Designing a minibinder against adhesion G protein-coupled receptor E5

The target is the GAIN-B domain of adhesion G protein-coupled receptor E5 from Bos taurus.

Target sequence: TYRSLDNTELSLVVQEQGKGNVTVGQSHARMLLDWAVAAAAEESGPTVVGILSSQNMKKLLANASLKLDSEKLKETYKSPVRGAKVTLLSAVSSVFLSNTNTEKLDSNVSFAFALHEQPELKPRQELICAFWKKDSNGNGSWATTGCWKMGRGNGSITCQCSHLSSFAILMAHYDVE

Starting binder sequence: EKRLKVLGFKSDEDKRMAKESARILIEAFIEDFGLSDKNRKQLMKMLKAYEKLVDNAPFNGKEATAEVNN

Here is the predicted structure of the unmutated complex.
């Protein structure tokens, strides 16, 4: 029986003028994107796509907050949501692209994140595709803008995002009035 | 924590870009999450192992995969 003791995985692809899709990542997370998105158009020389995944982040981020879409949650639960407690269910994966236009991509990028456990969701719970957002003071929190959960299967959650950042899967436990 | 993946390189420039990109990614991760000195040292040790792996990788123009100890 193989036990995954890998705390950190680093994967990079260096490629000139690729076509089709590029996949990068290992056991914690995999990223799939169209090479046209990864490579700046018609620039010469190679492009680098990379992903760093760290499993040892749960303790560090135990008290991290999630930025909530209060109006959407109020509509969903038919009552105000006072807050949420979040649990980290995947490695934290940071993505690198040598292309400088990562804040807005021409097309979405797909990710698959392995879950540390396979929860059954109860009322007021959901799995969230989240990214780490730093504010102007350097404080970080989880946010969901520009990322969408696409499905769950094979022990993983599939997300699509319109930007590249540091991502993870969270279990949210909403505090509904 | 030892899982490093190396892809085949066509030139010294590919190797330089891979090493530079790995450094940027690791340093950004350390800064973005405010890692402790212990965790930072572990990641910098992994970076050094990755740089060595890249330096020793053959030029073949095709993908190659290797695992190395940190």
């Amino acid at each position: 029986t193989y036990r995954s003791l890998d705390n950190t995985e680093l994967s990079l692809v260096v490629q000139e003028q690729g076509k089709g899709n590029v996949t990068v990542g290992q056991s914690h997370a995999r990223m799939l994107l169209d090479w046209a998105v990864a490579a700046a158009a018609e620039e010469s020389g190679p492009t680098v796509v990379g992903i760093l995944s760290s499993q040892n982040m749960k303790k560090l981020l135990a008290n991290a907050s999630l930025k909530l879409d209060s109006e959407k949650l109020k509509e969903t639960y038919k009552s105000p949501v006072r807050g949420a407690k979040v649990t980290l269910l995947s490695a934290v994966s940071s993505v690198f692209l040598s292309n400088t236009n990562t804040e807005k991509l021409d097309s979405n990028v797909s990710f698959a994140f392995a879950l540390h456990e396979q929860p059954e969701l109860k009322p007021r719970q959901e799995l969230i595709c989240a990214f780490w957002k730093k504010d102007s003071n350097g404080n970080g929190s989880w946010a969901t803008t520009g990322c969408w959960k696409m499905g769950r299967g094979n022990g993983s959650i599939t997300c699509q995002c319109s930007h590249l950042s540091s991502f993870a899967i969270l279990m949210a436990h909403y505090d509904v009035e | 924590e030892k899982r490093l993946k190396v892809l085949g390189f066509k030139s010294d420039e590919d190797k330089r870009m891979a090493k530079e990109s790995a450094r940027i990614l690791i340093e950004a991760f350390i800064e973005d999450f405010g890692l402790s000195d212990k965790n930072r040292k572990q990641l910098m040790k992994m970076l050094k192992a990755y740089e060595k792996l890249v330096d020793n990788a053959p030029f073949n123009g095709k993908e190659a995969t290797a695992e190395v100890n940190n």

Every structure and effect described here is a computed prediction, not a measurement.

Q: Could E1S, R3K, E13L and D14H together cost the binder some of its grip on the target?

A: No, the predicted grip tightens slightly. In the binder's first helix, L13 reaches target P46, whereas E13 has no lasting partner. H14 keeps the aspartate's contact with target V14 and adds P46 and a hydrogen bond to E16. Removing negative charges near that glutamate may help, but the binder also repositions and K3 loses the arginine's backbone bonds, so no single mutation earns the credit. This candidate becomes the parent, the design on which mutations are made.

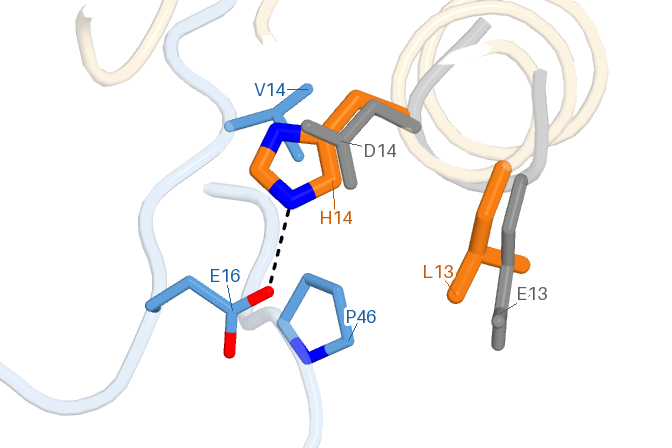
D14H and E13L beside target V14, E16 and P46, with old side chains in gray, new ones in orange and target residues in blue. Only one of the repeated predictions is pictured each time, with dashes for its possible hydrogen bonds; the discussion ignores those that don't recur across predictions.

Q: Would Y50F likely compromise the binder's hold?

A: Unlikely; the modelled hold tightens slightly. Either ring on the second helix rests against target L10 and L12, and these leucines plausibly prefer one without a hydroxyl. The binder resettles, with S1 and K3 forming backbone hydrogen bonds around target T8. Y50F is carried forward.

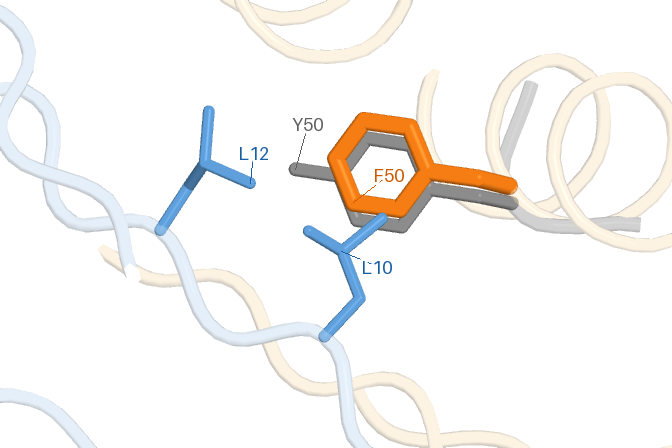
Y50F beside target L10 and L12.

Q: What verdict would you give K5M?

A: Unfavourable; predicted binding goes down. In the binder's strand, K5 pairs its backbone with target L10 and L12 and lies against S11 and Q26. M5 keeps none of this, and the start of the strand unpairs as the binder moves. Lysine may better suit the polar serine and glutamine nearby. The parent keeps K5.

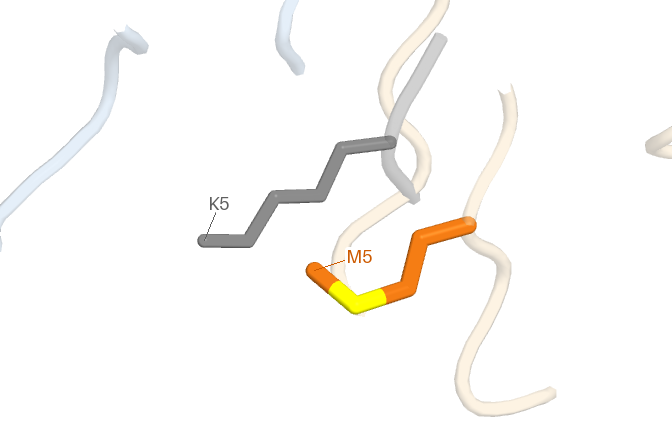
K5M, with the old binder laid onto the new pose.

Q: Do L4V, K5S, S21W and F29W cost us anything in binding?

A: Yes, a great deal of predicted binding is lost. Binder positions 4 and 5 both let go of target L10. On the first helix, the tryptophans keep the old contacts and add target S93, S94 and S98, but the binder sits differently. Lost strand pairing may outweigh those additions, or the bulky rings may displace the helix. The parent stands.

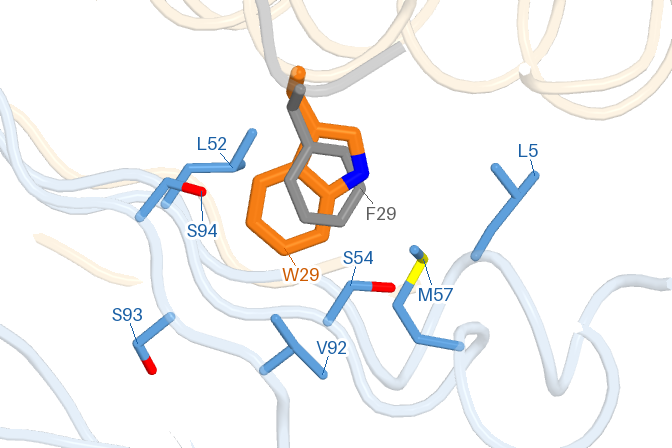
F29W among target L52, S54, M57, V92, S93 and S94.

Q: What would you expect V6L, I26L, E31Q and M46I to do to binding, if anything?

A: They are predicted to weaken it. Binder L6 loses the valine's contact with target L12, and I46 trades target T8 for L10. Binder L26 sits closer to target L10 and L52, while position 31 remains peripheral. Backbone bonds to target N7 and T8 disappear, which may contribute. None of the mutations is kept.

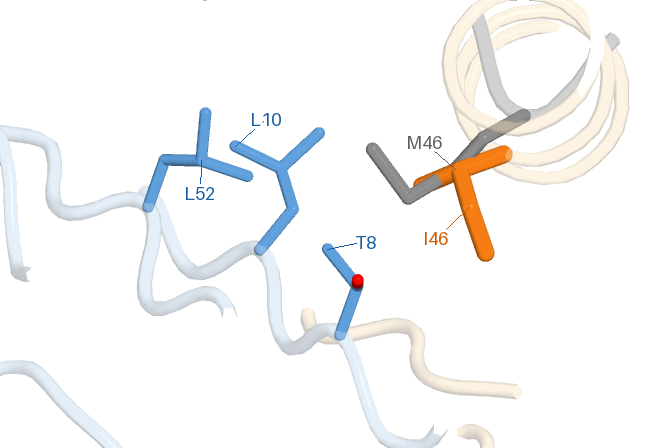
M46I near target T8, L10 and L52.

Q: Could K3G, S21V, F29L and N39L cost the binder some grip?

A: Yes, the modelled grip loosens. Flexible G3 gives up pairing with target T8 and L10, and L39 loses the asparagine's hydrogen bond to target Y2. Where F29 spans target L52, S54, M57 and V92, the smaller leucine reaches only L52. Binder V21 adds target L12, apparently too little to compensate. The parent is unchanged.

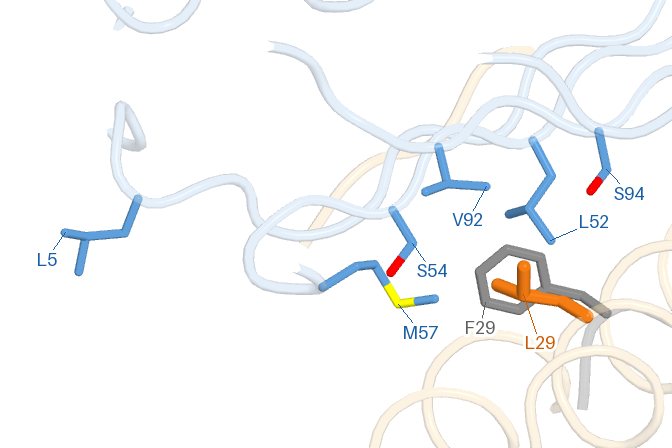
F29L among target L52, S54, M57 and V92.

Q: Would K3R, L7K, H14L and N39Q likely compromise the hold?

A: Yes, the predicted hold weakens. Binder L7 pairs with target L12 and V14 and leans on V13, whereas K7 makes no lasting contact. Binder R3 also unpairs, and L14 and Q39 lose hydrogen bonds to target E16 and Y2, respectively. Any of these losses could matter, and the candidate is set aside.

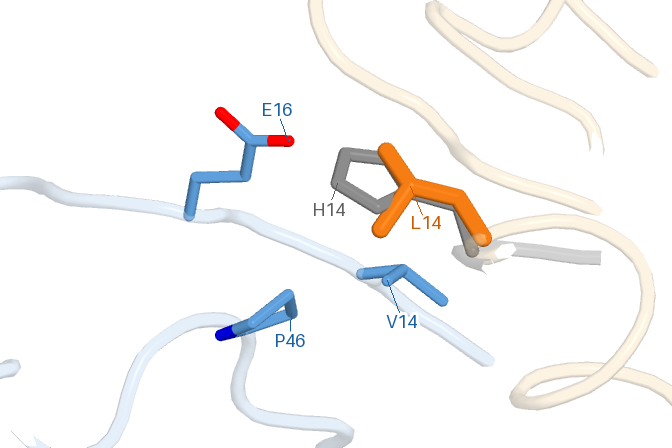
H14L beside target V14, E16 and P46.

Q: What verdict would you give L7F?

A: Neutral; computed binding is about flat. F7 loses the leucine's contact with target V13 but keeps the backbone bonds to L12 and V14, suggesting that pairing matters more here than the exact hydrophobic shape. The parent keeps L7.

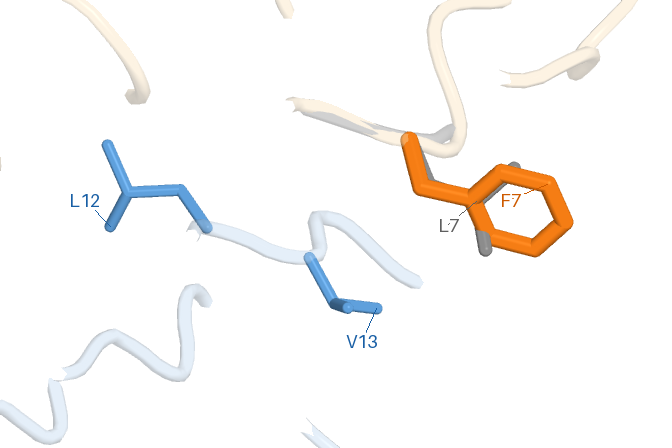
L7F beside target L12 and V13.

Q: Does L35M cost us anything?

A: No cost; predicted binding holds. From the loop between the binder's helices, methionine settles against target L5, M57 and L60, which leucine only grazes. The closer fit brings no clear benefit, so L35 stays.

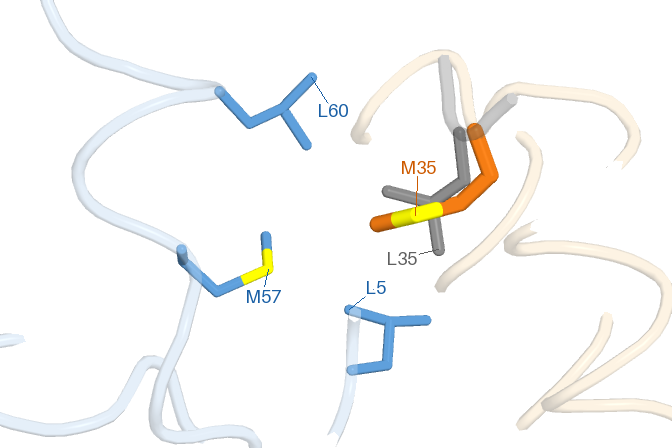
L35M near target L5, M57 and L60.

Q: What would you expect H14R to do to binding strength?

A: Next to nothing, in the prediction. R14 retains target V14, E16 and P46, making a salt bridge with E16 and a hydrogen bond to the V14 backbone. Binder L13 meanwhile loses target P46, perhaps offsetting the gain. H14 stays.

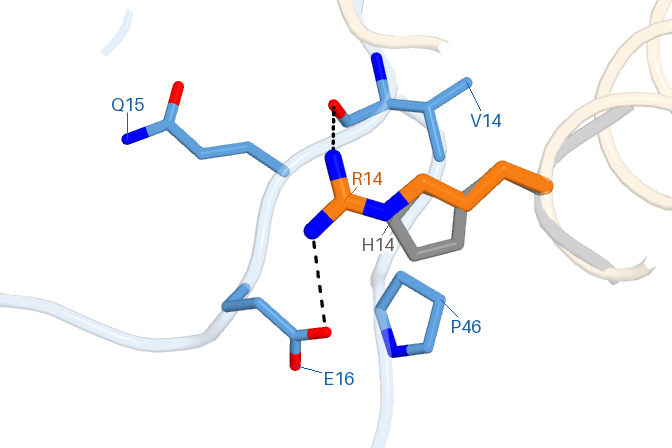
H14R beside target V14, Q15, E16 and P46.

Q: Could L25I cost the binder some grip?

A: Yes, the computed grip loosens. Both side chains reach from the first helix to target I51, L52, S94, V95 and F96, so these contacts do not explain the drop. Isoleucine branches nearer the backbone and may seat the helix less well; the binder does move, losing backbone bonds to target N7 and T8. The parent keeps L25.

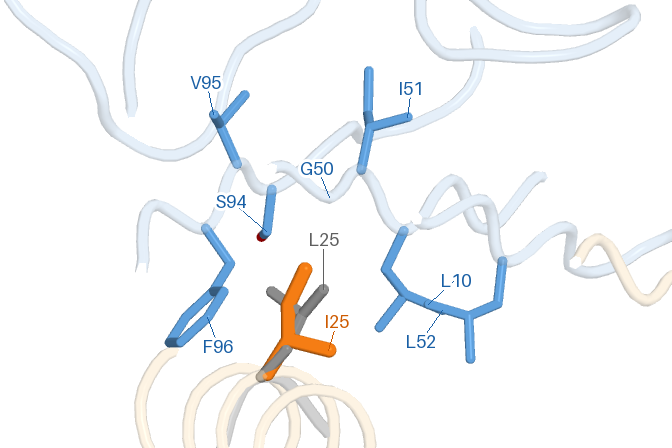
L25I against target I51, L52, S94, V95 and F96.

Q: Would F33W likely compromise the hold?

A: Unlikely; the predicted hold stays about the same. At the end of the first helix, either ring meets target M57, L61, V92, W132 and S166. This largely hydrophobic site seems to accept a bigger aromatic without rewarding it. F33 stays.

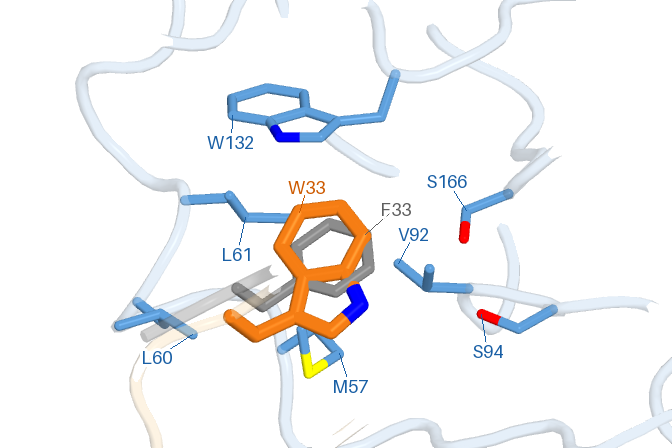
F33W among target M57, L61, V92, W132 and S166.

Q: What verdict would you give S1K, L4Y, H14M and M17S?

A: Mildly unfavourable; predicted binding goes down slightly. Binder K1 loses backbone bonds to target N7 and T8, and Y4 leaves target L10. On the first helix, M14 lacks the hydrogen bond to target E16, and the short S17 no longer reaches target V48. The cost cannot be assigned to one change, and the parent stands.

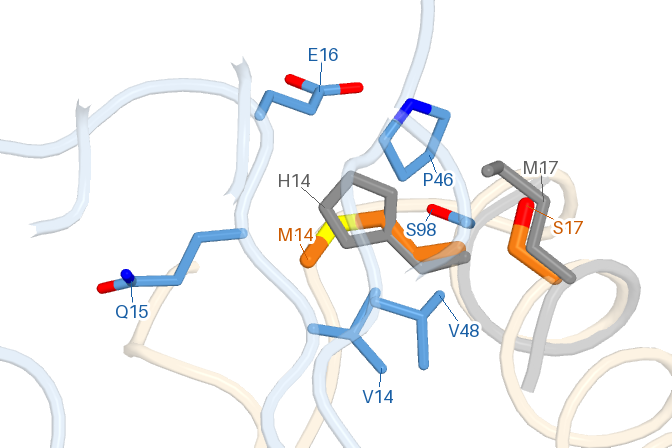
H14M and M17S near target V14, E16, P46 and V48.

Q: Does I26M cost us anything?

A: No cost; modelled binding holds. I26, on the first helix, only skims target L10 and L52. Methionine meets L52 more fully, but this position appears secondary. I26 is retained.

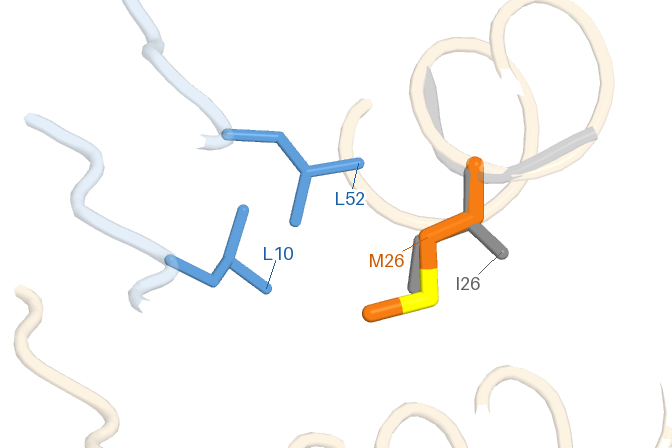
I26M beside target L10 and L52.

Q: What would you expect K5N, S21F, E31Y and F33M to do to binding?

A: The prediction is that they weaken it. Binder N5 preserves the lysine's contacts, F21 adds target S98, and Y31 gains a backbone hydrogen bond to target K134. However, M33 loses target L61, V92 and S166, and binder L4 leaves target L10. The poorer hydrophobic coverage is a possible cause. The parent stands.

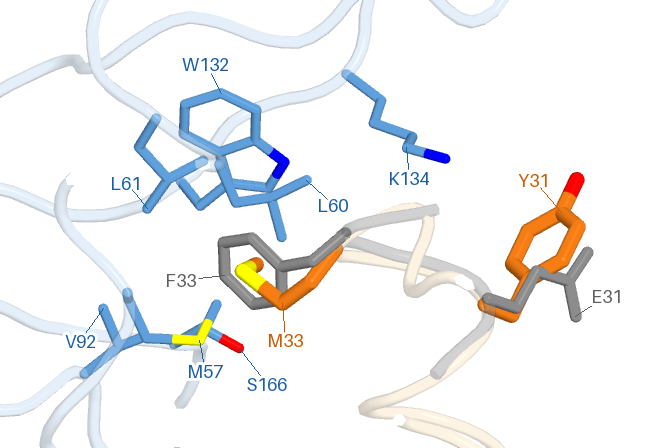
F33M and E31Y near target M57, L61, V92, W132, K134 and S166.

Q: Could K2M cost the binder some grip?

A: No, the predicted grip tightens. At the start of the binder's strand, lysine merely brushes target L5, D6 and T8, while methionine nestles against L5 and T8. An uncharged chain probably suits the leucine and the threonine's methyl group better. Binder M46 also regains target L10. This candidate becomes the parent.

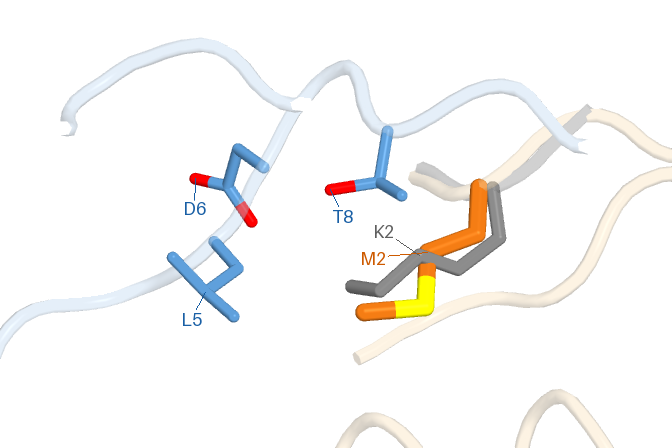
K2M beside target L5, D6 and T8.

Q: Would N39H likely compromise the hold?

A: Unlikely; the modelled hold hardly changes. On the second helix, histidine exchanges the asparagine's hydrogen bond to the target R3 backbone for bonds to target Y2 and S4. Binder M2 loses target L5 and T8, so the changes may cancel. N39 stays.

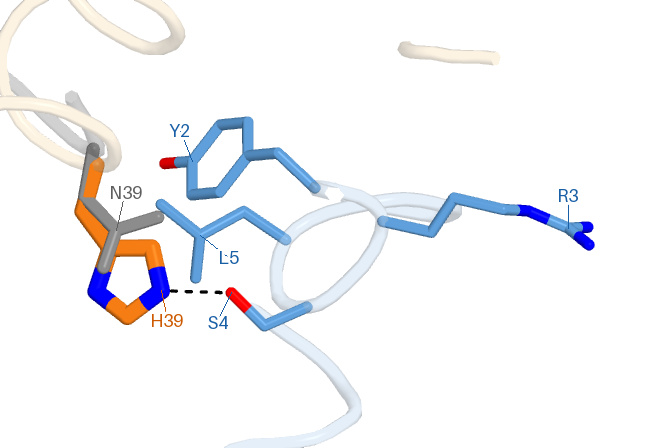
N39H beside target Y2, R3, S4 and L5.

Q: What verdict would you give K3N, L4F, D32Q and L43Y?

A: Unfavourable; computed binding goes down. The local contacts do not show why: each position keeps its partners, and Q32 and Y43 add hydrogen bonds to target S166 and S54, respectively. The strand may fit less well, since binder M2 loses target T8 and binder L7 unpairs from target V14. None of the mutations is kept.

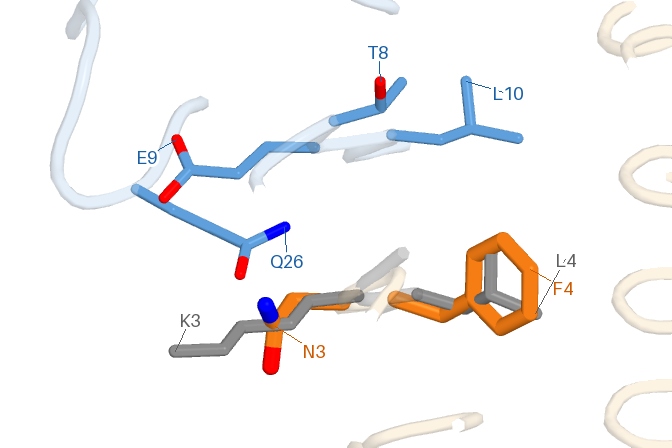
K3N and L4F near target T8, E9, L10 and Q26.

Q: Do G8Y, F29S, N39D and M46Y cost us anything?

A: Yes, predicted binding falls sharply. Small, polar S29 gives up the ring's close fit against target L52, S54 and M57, and Y46 loses target L10 and only grazes T8. Binder Y8 gains contact with target V13 and V14, and D39 bonds to target S4, but the lost hydrophobic contacts probably count for more. The parent stands.

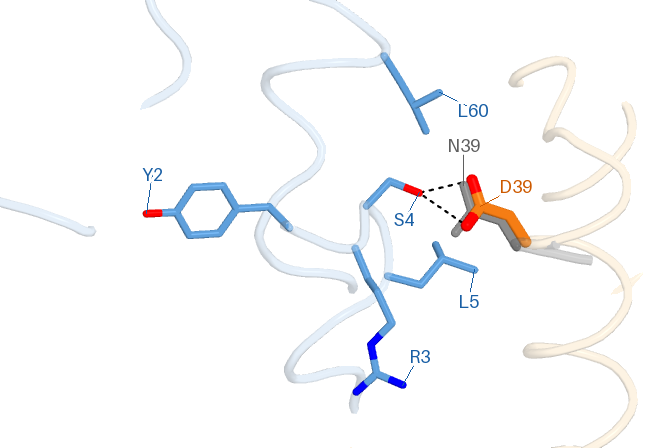
N39D near target Y2, R3, S4, L5 and L60.

The best design carries E1S, K2M, R3K, E13L, D14H and Y50F, and is predicted to bind far better than the start, with a confidently modelled interface.

Final binder sequence: SMKLKVLGFKSDLHKRMAKESARILIEAFIEDFGLSDKNRKQLMKMLKAFEKLVDNAPFNGKEATAEVNN

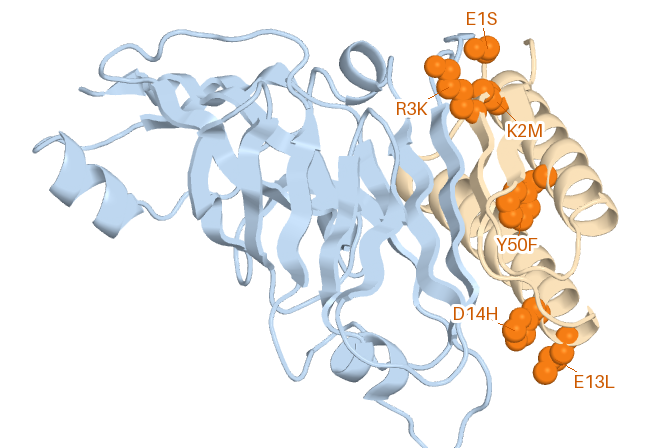
The final complex, with the target in pale blue, the binder in pale orange and side chains that differ from the start as orange spheres.

The predictions favour a binder strand whose positions 3, 5 and 7 pair with the target backbone from T8 to V14. They prefer methionine to lysine at binder position 2, the reverse at 5, and accept leucine or phenylalanine at 7. Binder L4, V6, M46 and F50 supply hydrophobic cover around target L10 and L12.

Along the first helix, the predictions favour leucine at 25, phenylalanine at 29 and an aromatic at 33, facing the target's hydrophobic surface around L52, M57, F96 and W132. At binder position 14, histidine or arginine can engage target E16. The predictions argue against isoleucine at 25 and against changes that unpair the strand. Replacing F29 also looks risky, although that evidence comes only from combined mutations.